# Edits to a minibinder against UPF0102 protein CODIS_00140

The target is UPF0102 protein CODIS_00140 from Gammaproteobacteria.

Target sequence: MIAKHLEYGQQAEQQALDFLQSRGLRLQERNFRCKTGEIDLVMRDAGTLVFVEVRFRQSNDFGRALETVTASKQRKLLATANRYIQMKRIDSACRFDIVALNGSGSTPMEWIKNAIQIAW

Starting binder sequence: EEVLEVTIKVKKVKDLVDAADILSEYFKKLAKKSKKDEPILLEGTGEIGDRPVIGFLERKGKIANLSFQVKKIQ

Folding the sequences together gives this model.
Amino acid sequence: MIAKHLEYGQQAEQQALDFLQSRGLRLQERNFRCKTGEIDLVMRDAGTLVFVEVRFRQSNDFGRALETVTASKQRKLLATANRYIQMKRIDSACRFDIVALNGSGSTPMEWIKNAIQIAW
Amino acid sequence: EEVLEVTIKVKKVKDLVDAADILSEYFKKLAKKSKKDEPILLEGTGEIGDRPVIGFLERKGKIANLSFQVKKIQ
């Protein structure tokens, strides 16, 4: 059961990568990790550097709420992206996207561009 | 249909987290004084280390999104 859960996560990340590449994005780095956290995929959408969070869920929860990230996760993504930008000396536009998948891969993939959203 | 456009100078910031916090706080003030769902474009300029950075916070409808432009060291 634990192994099956890990397989879903690895499948979801690979499916997200394949999907984004089919949309013309180019892979820059996979599974970037540092002290502040990790980023699943770093892609290029033309001149824009895209930090991608891949979400995989087994539950029946559905809808746009699954495409948002918590405030805590947003801060970790921002801190980790900041480290990446410094280390790689990035000088371009940057954004954050989510790719969300449900189940064993038979559920439609959702791609949310500019996924860091502000509440007011 | 009017867009509320604001540019602020956020001098030196520690990192993208600080930049996002500053922009988000300013955005909340703008949204509080604006019409419901009025489009807003907030641009904040500053530096992280020696690198110029521009942060963008754009509201269209019920969603406000954050992005950045990082520039070369001058």
């Amino acid at each position: 059961m634990i192994a099956k859960h890990l397989e879903y996560g690895q499948q979801a990340e690979q499916q997200a990568l394949d999907f984004l590449q089919s949309r013309g994005l180019r892979l820059q780095e996979r599974n970037f990790r540092c002290k502040t956290g990790e980023i699943d995929l770093v892609m290029r959408d033309a001149g824009t550097l895209v930090f991608v969070e891949v979400r995989f869920r087994q539950s029946n929860d559905f809808g746009r709420a699954l495409e948002t990230v918590t405030a805590s996760k947003q801060r970790k993504l921002l801190a980790t992206a900041n480290r990446y930008i410094q280390m790689k000396r990035i000088d371009s536009a940057c954004r954050f996207d989510i790719v969300a998948l449900n189940g064993s891969g038979s559920t439609p993939m959702e791609w949310i561009k500019n996924a860091i959203q502000i509440a007011w | 249909e009017e867009v509320l456009e604001v540019t602020i100078k956020v001098k030196k910031v520690k990192d993208l987290v600080d930049a996002a916090d500053i922009l988000s706080e300013y955005f909340k003030k703008l949204a509080k004084k604006s019409k419901k769902d009025e489009p807003i474009l907030l641009e904040g300029t500053g530096e992280i280390g020696d690198r110029p950075v521009i942060g963008f916070l754009e509201r269209k409808g019920k969603i406000a999104n954050l992005s950045f432009q990082v520039k070369k060291i001058q």

All structures and effects on binding described here are computed predictions, and none has been measured.

## Binder helix 1 and strand 4

Bearing the p.Tyr26Asp edit, the binder is predicted to bind far less strongly than the starting design. Binder Tyr26, in helix 1, has no consistent contact with the target, yet with Asp26 the binder cannot be placed reliably. Exchanging a large aromatic ring for a short, charged side chain may disturb the binder's own fold. The edit is dropped.

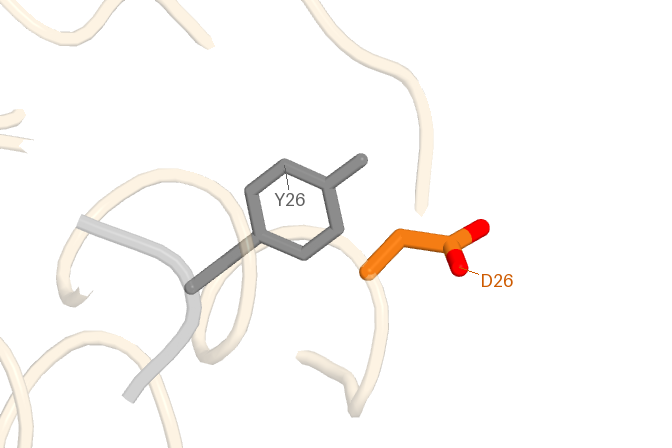
The p.Tyr26Asp mutant is laid onto the earlier pose, with the old side chain gray and the new one orange; target residues, blue in close-ups, are too distant to appear. Each close-up shows one of several predicted models, with close polar atoms joined by dashes; the discussion ignores those that don't recur across predictions.

For p.Ser67Asn, the predicted direction of binding is steeply downward. Binder Ser67, in strand 4, only grazes target Cys94, Arg95 and Asn114, and the mutant has no dependable docking arrangement. The larger amide may fit poorly where the two chains run close together. Ser67 stays.

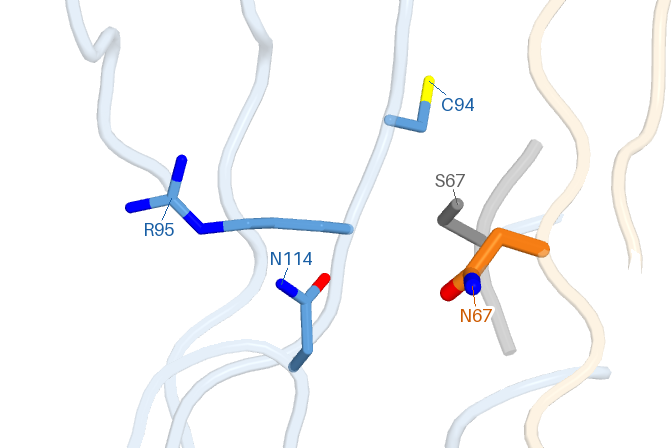
The p.Ser67Asn edit is overlaid on the earlier pose beside target Cys94, Arg95 and Asn114.

Mutant p.Lys72Glu registers a large fall in predicted affinity. Binder Lys72, near the end of strand 4, rests against target Asp91, whereas Glu72 leaves the complex poorly defined. A negative charge beside that aspartate would plausibly be repelled. The lysine is retained.

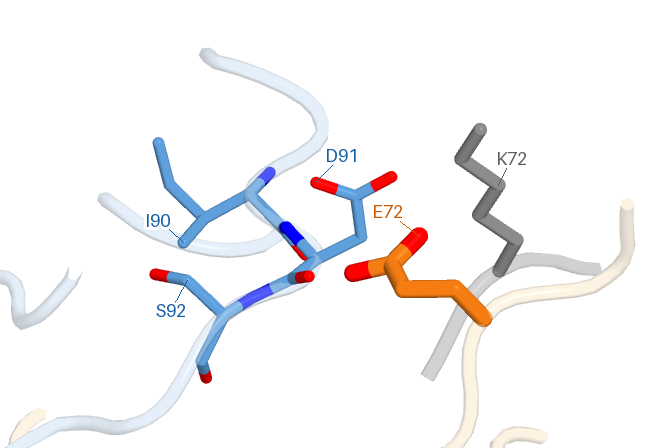
The p.Lys72Glu edit is superimposed on the earlier pose with target Ile90, Asp91 and Ser92.

## The binder's sheet and the loop beside target Trp120

With p.Gly61Ser + p.Ile63Thr, the binder is expected to hold the target much more weakly. In the starting binder, loop residue Gly61 brushes target Trp120, and Ile63 in strand 4 lies against target Gln117. The mutant cannot be positioned with confidence. The loop may need glycine's backbone freedom, or threonine may be too short at position 63, but the two effects cannot be separated. Neither edit is kept.

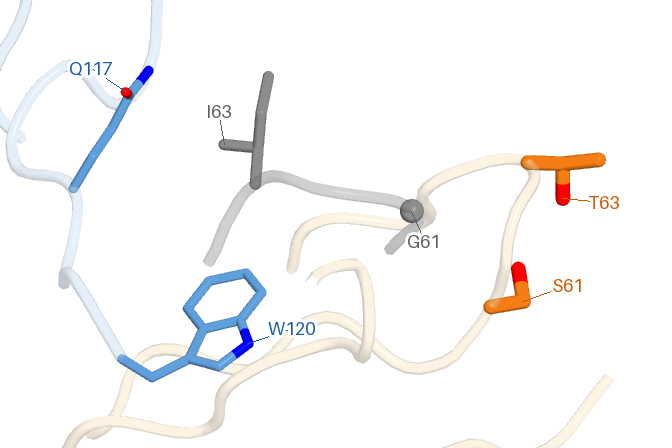
The p.Gly61Ser + p.Ile63Thr edits are laid onto the earlier pose near target Gln117 and Trp120.

The p.Gly46Thr edit sends modelled binding sharply downward. Binder Gly46, in strand 2, makes no lasting target contact, so the contacts do not explain why the mutant lacks a reliable pose. There may be no room within the binder for a branched side chain here. Gly46 remains.

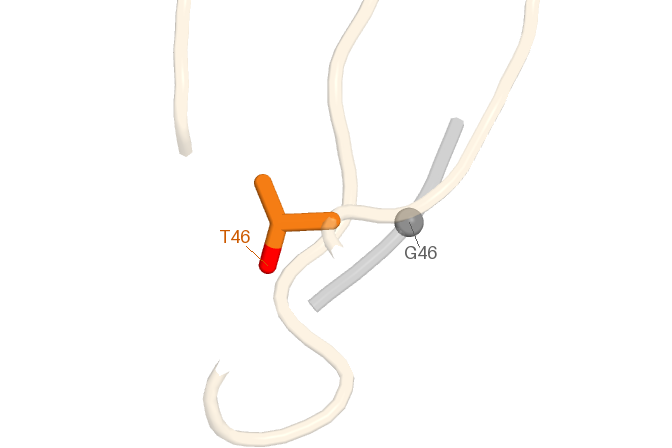
The p.Gly46Thr edit is overlaid on the earlier pose, with no target residue near enough to draw.

For mutant p.Leu57Trp, computed affinity is far down. Binder Leu57, in strand 3, makes a hydrophobic contact with target Ile118, and no trustworthy complex emerges with Trp57. Tryptophan is also hydrophobic, which suggests that its bulk or shape is the difficulty. The edit is discarded.

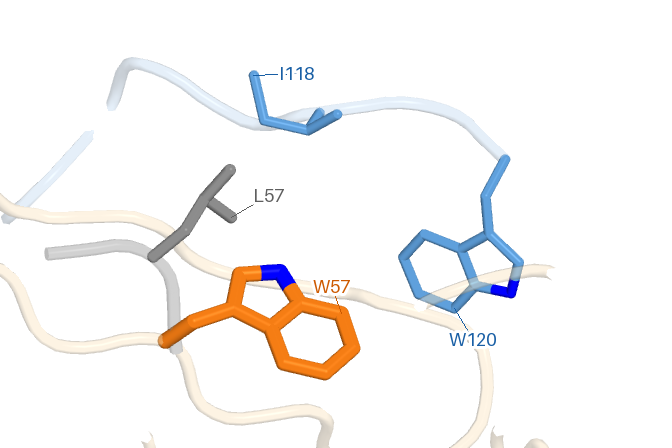
The p.Leu57Trp edit is superimposed on the earlier pose beside target Ile118 and Trp120.

Carrying p.Lys62Phe, the binder is predicted to bind much less strongly. Binder Lys62 sits in the loop before strand 4, in marginal contact with target Trp120. Phenylalanine could in principle stack on that tryptophan, but the mutant's placement is uncertain, perhaps because the loop is better served by a flexible, polar residue. The starting design is still the best design so far.

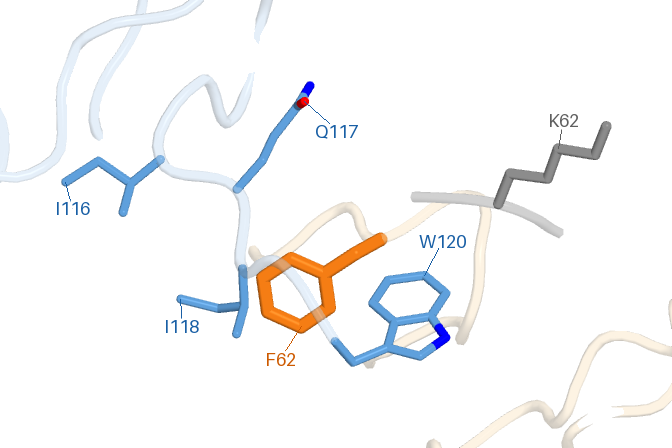
The p.Lys62Phe edit is laid onto the earlier pose with target Ile116, Gln117, Ile118 and Trp120.

For p.Ala20Ser + p.Ile63Lys, the predicted direction of binding is upward. Binder position 20, in helix 1, skims target Leu78 as either alanine or serine, and binder Lys63 lies against target Gln117 as isoleucine did. Lysine's long chain and charged tip may suit a polar glutamine neighbor, but the contacts are essentially unchanged and neither edit can be credited alone. Both are carried forward in the new best design so far.

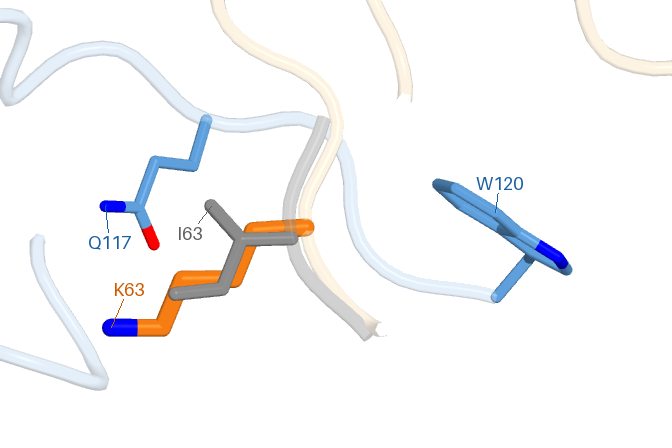
The p.Ile63Lys edit is shown with target Gln117 and Trp120.

## Binder strand 4 and the packing around target Trp120

Mutant p.Ser67Thr + p.Lys71Arg registers a large drop in predicted affinity against the best design so far. In binder strand 4, Thr67 keeps serine's faint contacts with target Cys94 and Asn114 and also grazes target Arg95. Binder Arg71 forms a salt bridge with target Asp91, which the lysine hardly reached, and binder Arg51 gains a hydrogen bond to the backbone of target Ile85.

Elsewhere, binder Asp15 loses its packing on target Asn82, and binder Leu16 loses its packing on target Leu78 and Ala81. The new polar contacts appear not to repay this looser seating on the target helix, although the responsible edit is unknown. Both are dropped.

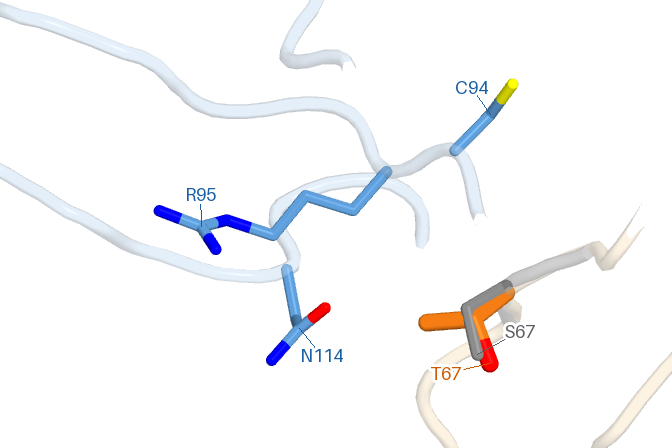
The p.Ser67Thr edit is shown with target Cys94, Arg95 and Asn114.

Bearing p.Phe27Leu + p.Arg59Lys, the binder is expected to bind less strongly. Binder Phe27 in helix 1 and Arg59 in strand 3 both press against target Trp120. Lys59 maintains its contact, but Leu27 scarcely reaches the ring. The flat phenyl and guanidinium groups probably cover an indole better than their replacements do, though the share of each edit is unresolved. The pair is not adopted.

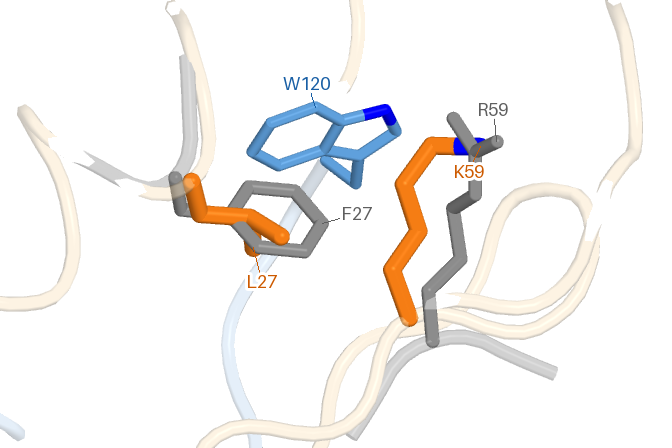
The p.Phe27Leu + p.Arg59Lys edits are shown beside target Trp120, with the old binder laid onto the new pose.

The p.Ala64Met edit moves computed binding steeply downward. Binder Ala64, in strand 4, shares a backbone hydrogen bond with target Ile118 and sits against target Trp120. Met64 contacts both residues, but the hydrogen bond disappears. Binder Leu16, Arg59 and Lys63 also lose their packing on target Ala81, Trp120 and Gln117, respectively. The longer side chain seems to wedge the paired backbones apart, and Ala64 is retained.

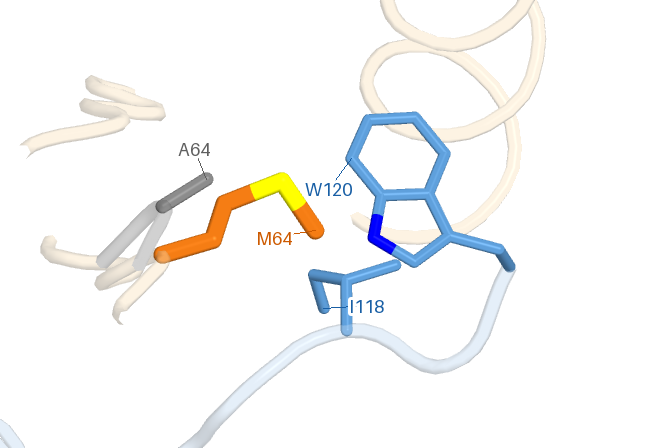
The p.Ala64Met edit is shown with target Ile118 and Trp120.

For mutant p.Asn65Thr, predicted affinity is up. Binder Asn65, in strand 4, lies against target Asn114 and hydrogen-bonds to its backbone, while Thr65 keeps only the packing. Threonine's branched side chain favors an extended backbone, so a steadier strand may outweigh the lost hydrogen bond. The edit joins p.Ala20Ser + p.Ile63Lys in the best design so far.

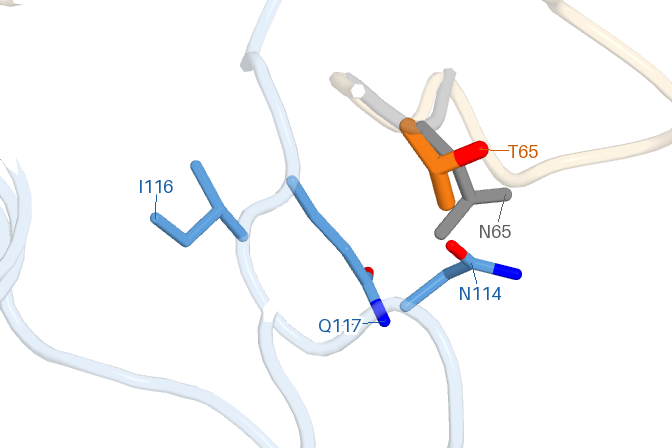
The p.Asn65Thr edit is shown with target Asn114, Ile116 and Gln117.

## The binder's N terminus and the middle of strand 4

With p.Glu2Lys, the binder is predicted to bind with about the same strength. Binder position 2 lies in the N-terminal loop and has no persistent target contact with either side chain, which probably explains why reversing its charge matters little. The edit is not carried forward.

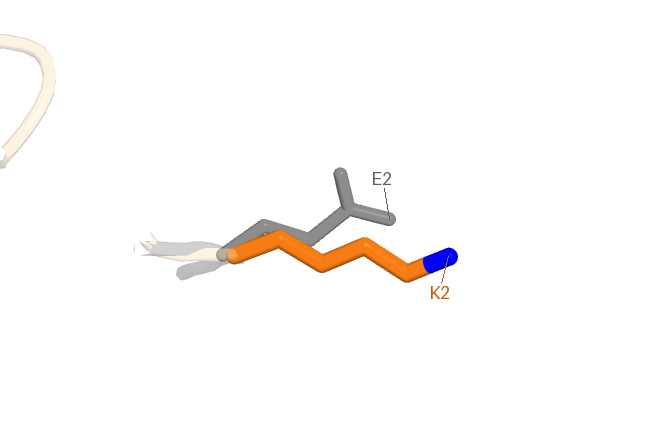
The p.Glu2Lys edit is shown with no target residue close enough to appear.

When p.Ser67Asn is made again, now in the best design so far, modelled binding moves downward. Binder Ser67 lightly touches target Cys94, Arg95 and Asn114, whereas Asn67 settles against target Asn114. Binder Phe68 loses its packing on target Phe96, and binder Val70 on target Asp91. Binder Arg51 also moves away from the like charge of target Arg89, but any relief appears insufficient. Taken with the other mutants at position 67, this suggests that a side chain larger than serine disturbs the fit. Ser67 stays.

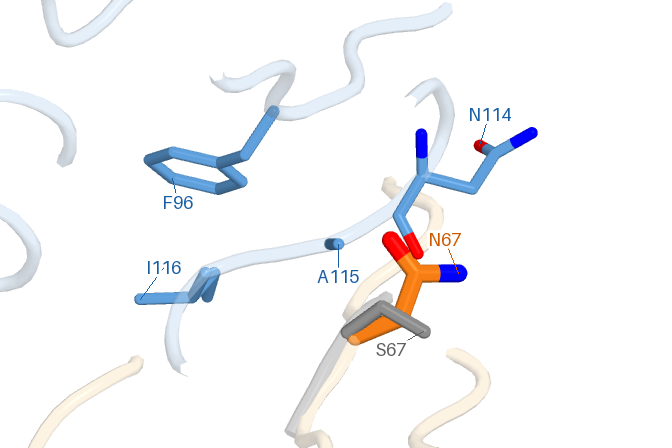
The p.Ser67Asn edit is shown with target Phe96, Asn114, Ala115 and Ile116, with the old binder laid onto the new pose.

Mutant p.Gln69Met registers a large loss of expected affinity. Binder Gln69, in strand 4, rests on target Ala93 and hydrogen-bonds to its backbone. Met69 lies against target Ser92 and Ala93 but has no amide to make that bond. Binder Leu66 gains contact with target Leu78, while binder Leu16 and Val70 lose theirs with target Ala81 and Asp91, respectively, and binder Arg51 again parts from target Arg89. The glutamine may help align the strand in a way that nonpolar packing cannot. It is retained.

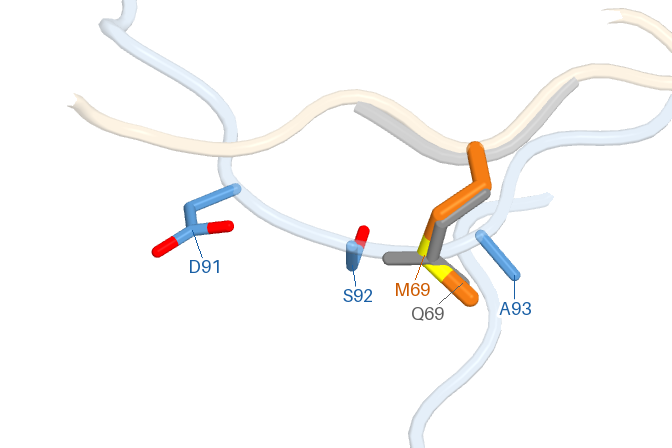
The p.Gln69Met edit is shown with target Asp91, Ser92 and Ala93.

Carrying p.Leu66Val, the binder is predicted to bind less strongly. At this strand 4 position, both leucine and valine lie against target Ile116 and share a backbone hydrogen bond with it. The only contact lost is between binder Val70 and target Asp91, so the local contacts do not account for the decline. Valine may simply fill the hydrophobic space less fully. Leu66 stays.

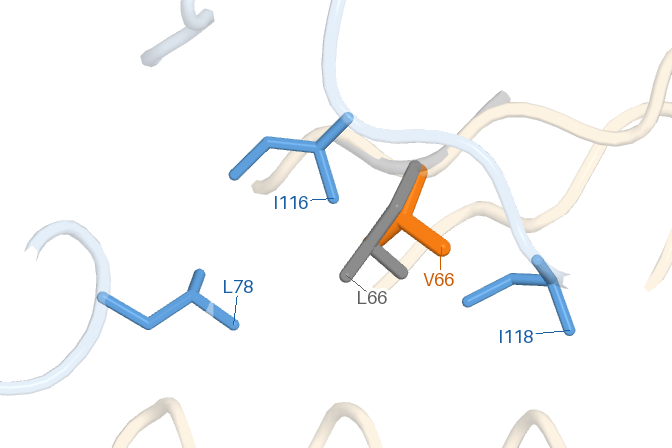
The p.Leu66Val edit is shown with target Leu78, Ile116 and Ile118.

## Binder strand 3

For p.Arg59Ile, the computed direction of binding is sharply downward. Binder Arg59 lies against target Trp120, and with Ile59 no reliable complex is obtained. Lysine preserved this contact in the earlier double mutant, so the position probably needs the reach, and perhaps the positive charge, that isoleucine lacks. The edit is dropped.

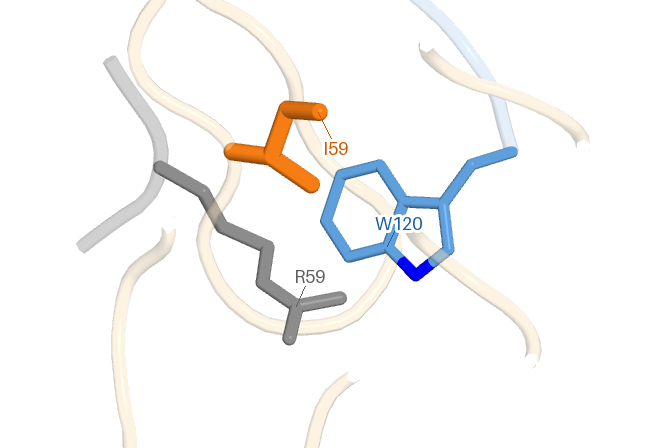
The p.Arg59Ile edit is overlaid on the earlier pose beside target Trp120.

For mutant p.Pro52Leu, predicted affinity is up. Neither proline nor leucine at binder position 52 makes a steady target contact. The visible changes are in strand 4, where binder Lys72 exchanges its packing on target Asp91 for a backbone hydrogen bond to it, and binder Val70 loses its packing on the same residue. Replacing proline restores a backbone NH and may make the binder's sheet more regular, which would be an indirect benefit. The edit is kept.

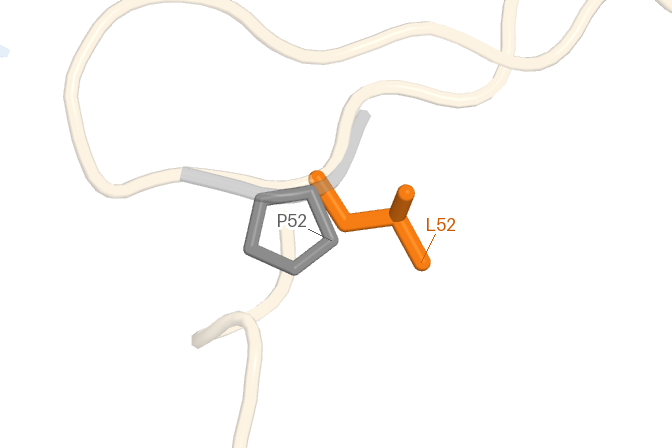
The p.Pro52Leu edit is shown with no target residue near enough to draw.

## The whole interface

The best design overall carries p.Ala20Ser + p.Pro52Leu + p.Ile63Lys + p.Asn65Thr. It is predicted to bind far more strongly than the starting design, and its interface is modelled with confidence.

Final binder sequence: EEVLEVTIKVKKVKDLVDASDILSEYFKKLAKKSKKDEPILLEGTGEIGDRLVIGFLERKGKKATLSFQVKKIQ

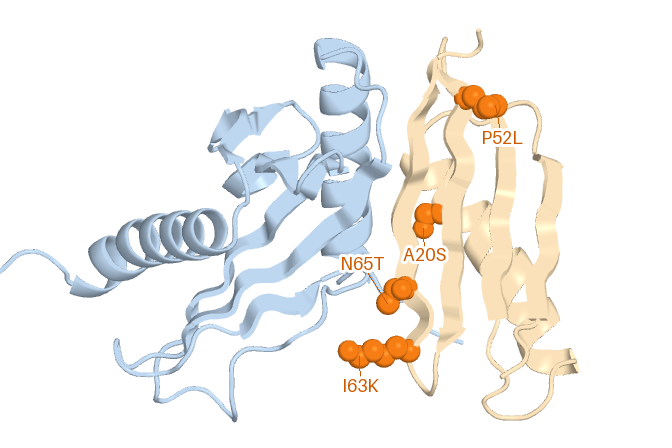
The whole final complex is shown with the target pale blue, the binder pale orange and the side chains that differ from the start as orange spheres.

## What the target wants from a binder

The predictions favor a binder strand that pairs closely with the target's backbone. Binder Ala64, Leu66, Phe68 and Val70 make backbone hydrogen bonds with target Ile118, Ile116, Cys94 and Ser92, respectively. Along this strand, the preferred side chains are small at 64 and 67, threonine at 65, leucine over valine at 66, and glutamine over methionine at 69, although the glutamine's hydrogen bond is absent from the final model. Lysine is favored over glutamate at binder position 72, beside target Asp91. Binder Lys63 and Ser20 are supported only as a pair.

Side-chain packing flanks this pairing. Target Trp120 appears to prefer an aromatic residue at binder position 27 and a long, basic one at 59, while target Ile118 is suited by the moderate size of binder Leu57. On the target helix, binder Leu16 and Val17 cover target Leu78 and its neighbors, and binder Asp21 forms a salt bridge with target Arg75. Binder Asp50 and Arg51 engage the target loop at Arg89. These partners of the target's helix and loop are never edited, so their roles rest on modelled contacts alone.

The predictions disfavor added bulk at binder positions 57, 64 and 67, an aromatic residue at 62, and a negative charge next to target Asp91. Positions without target contacts matter too: they favor keeping binder Tyr26 and Gly46 and replacing Pro52 with leucine, probably because these residues support the fold that presents the interface.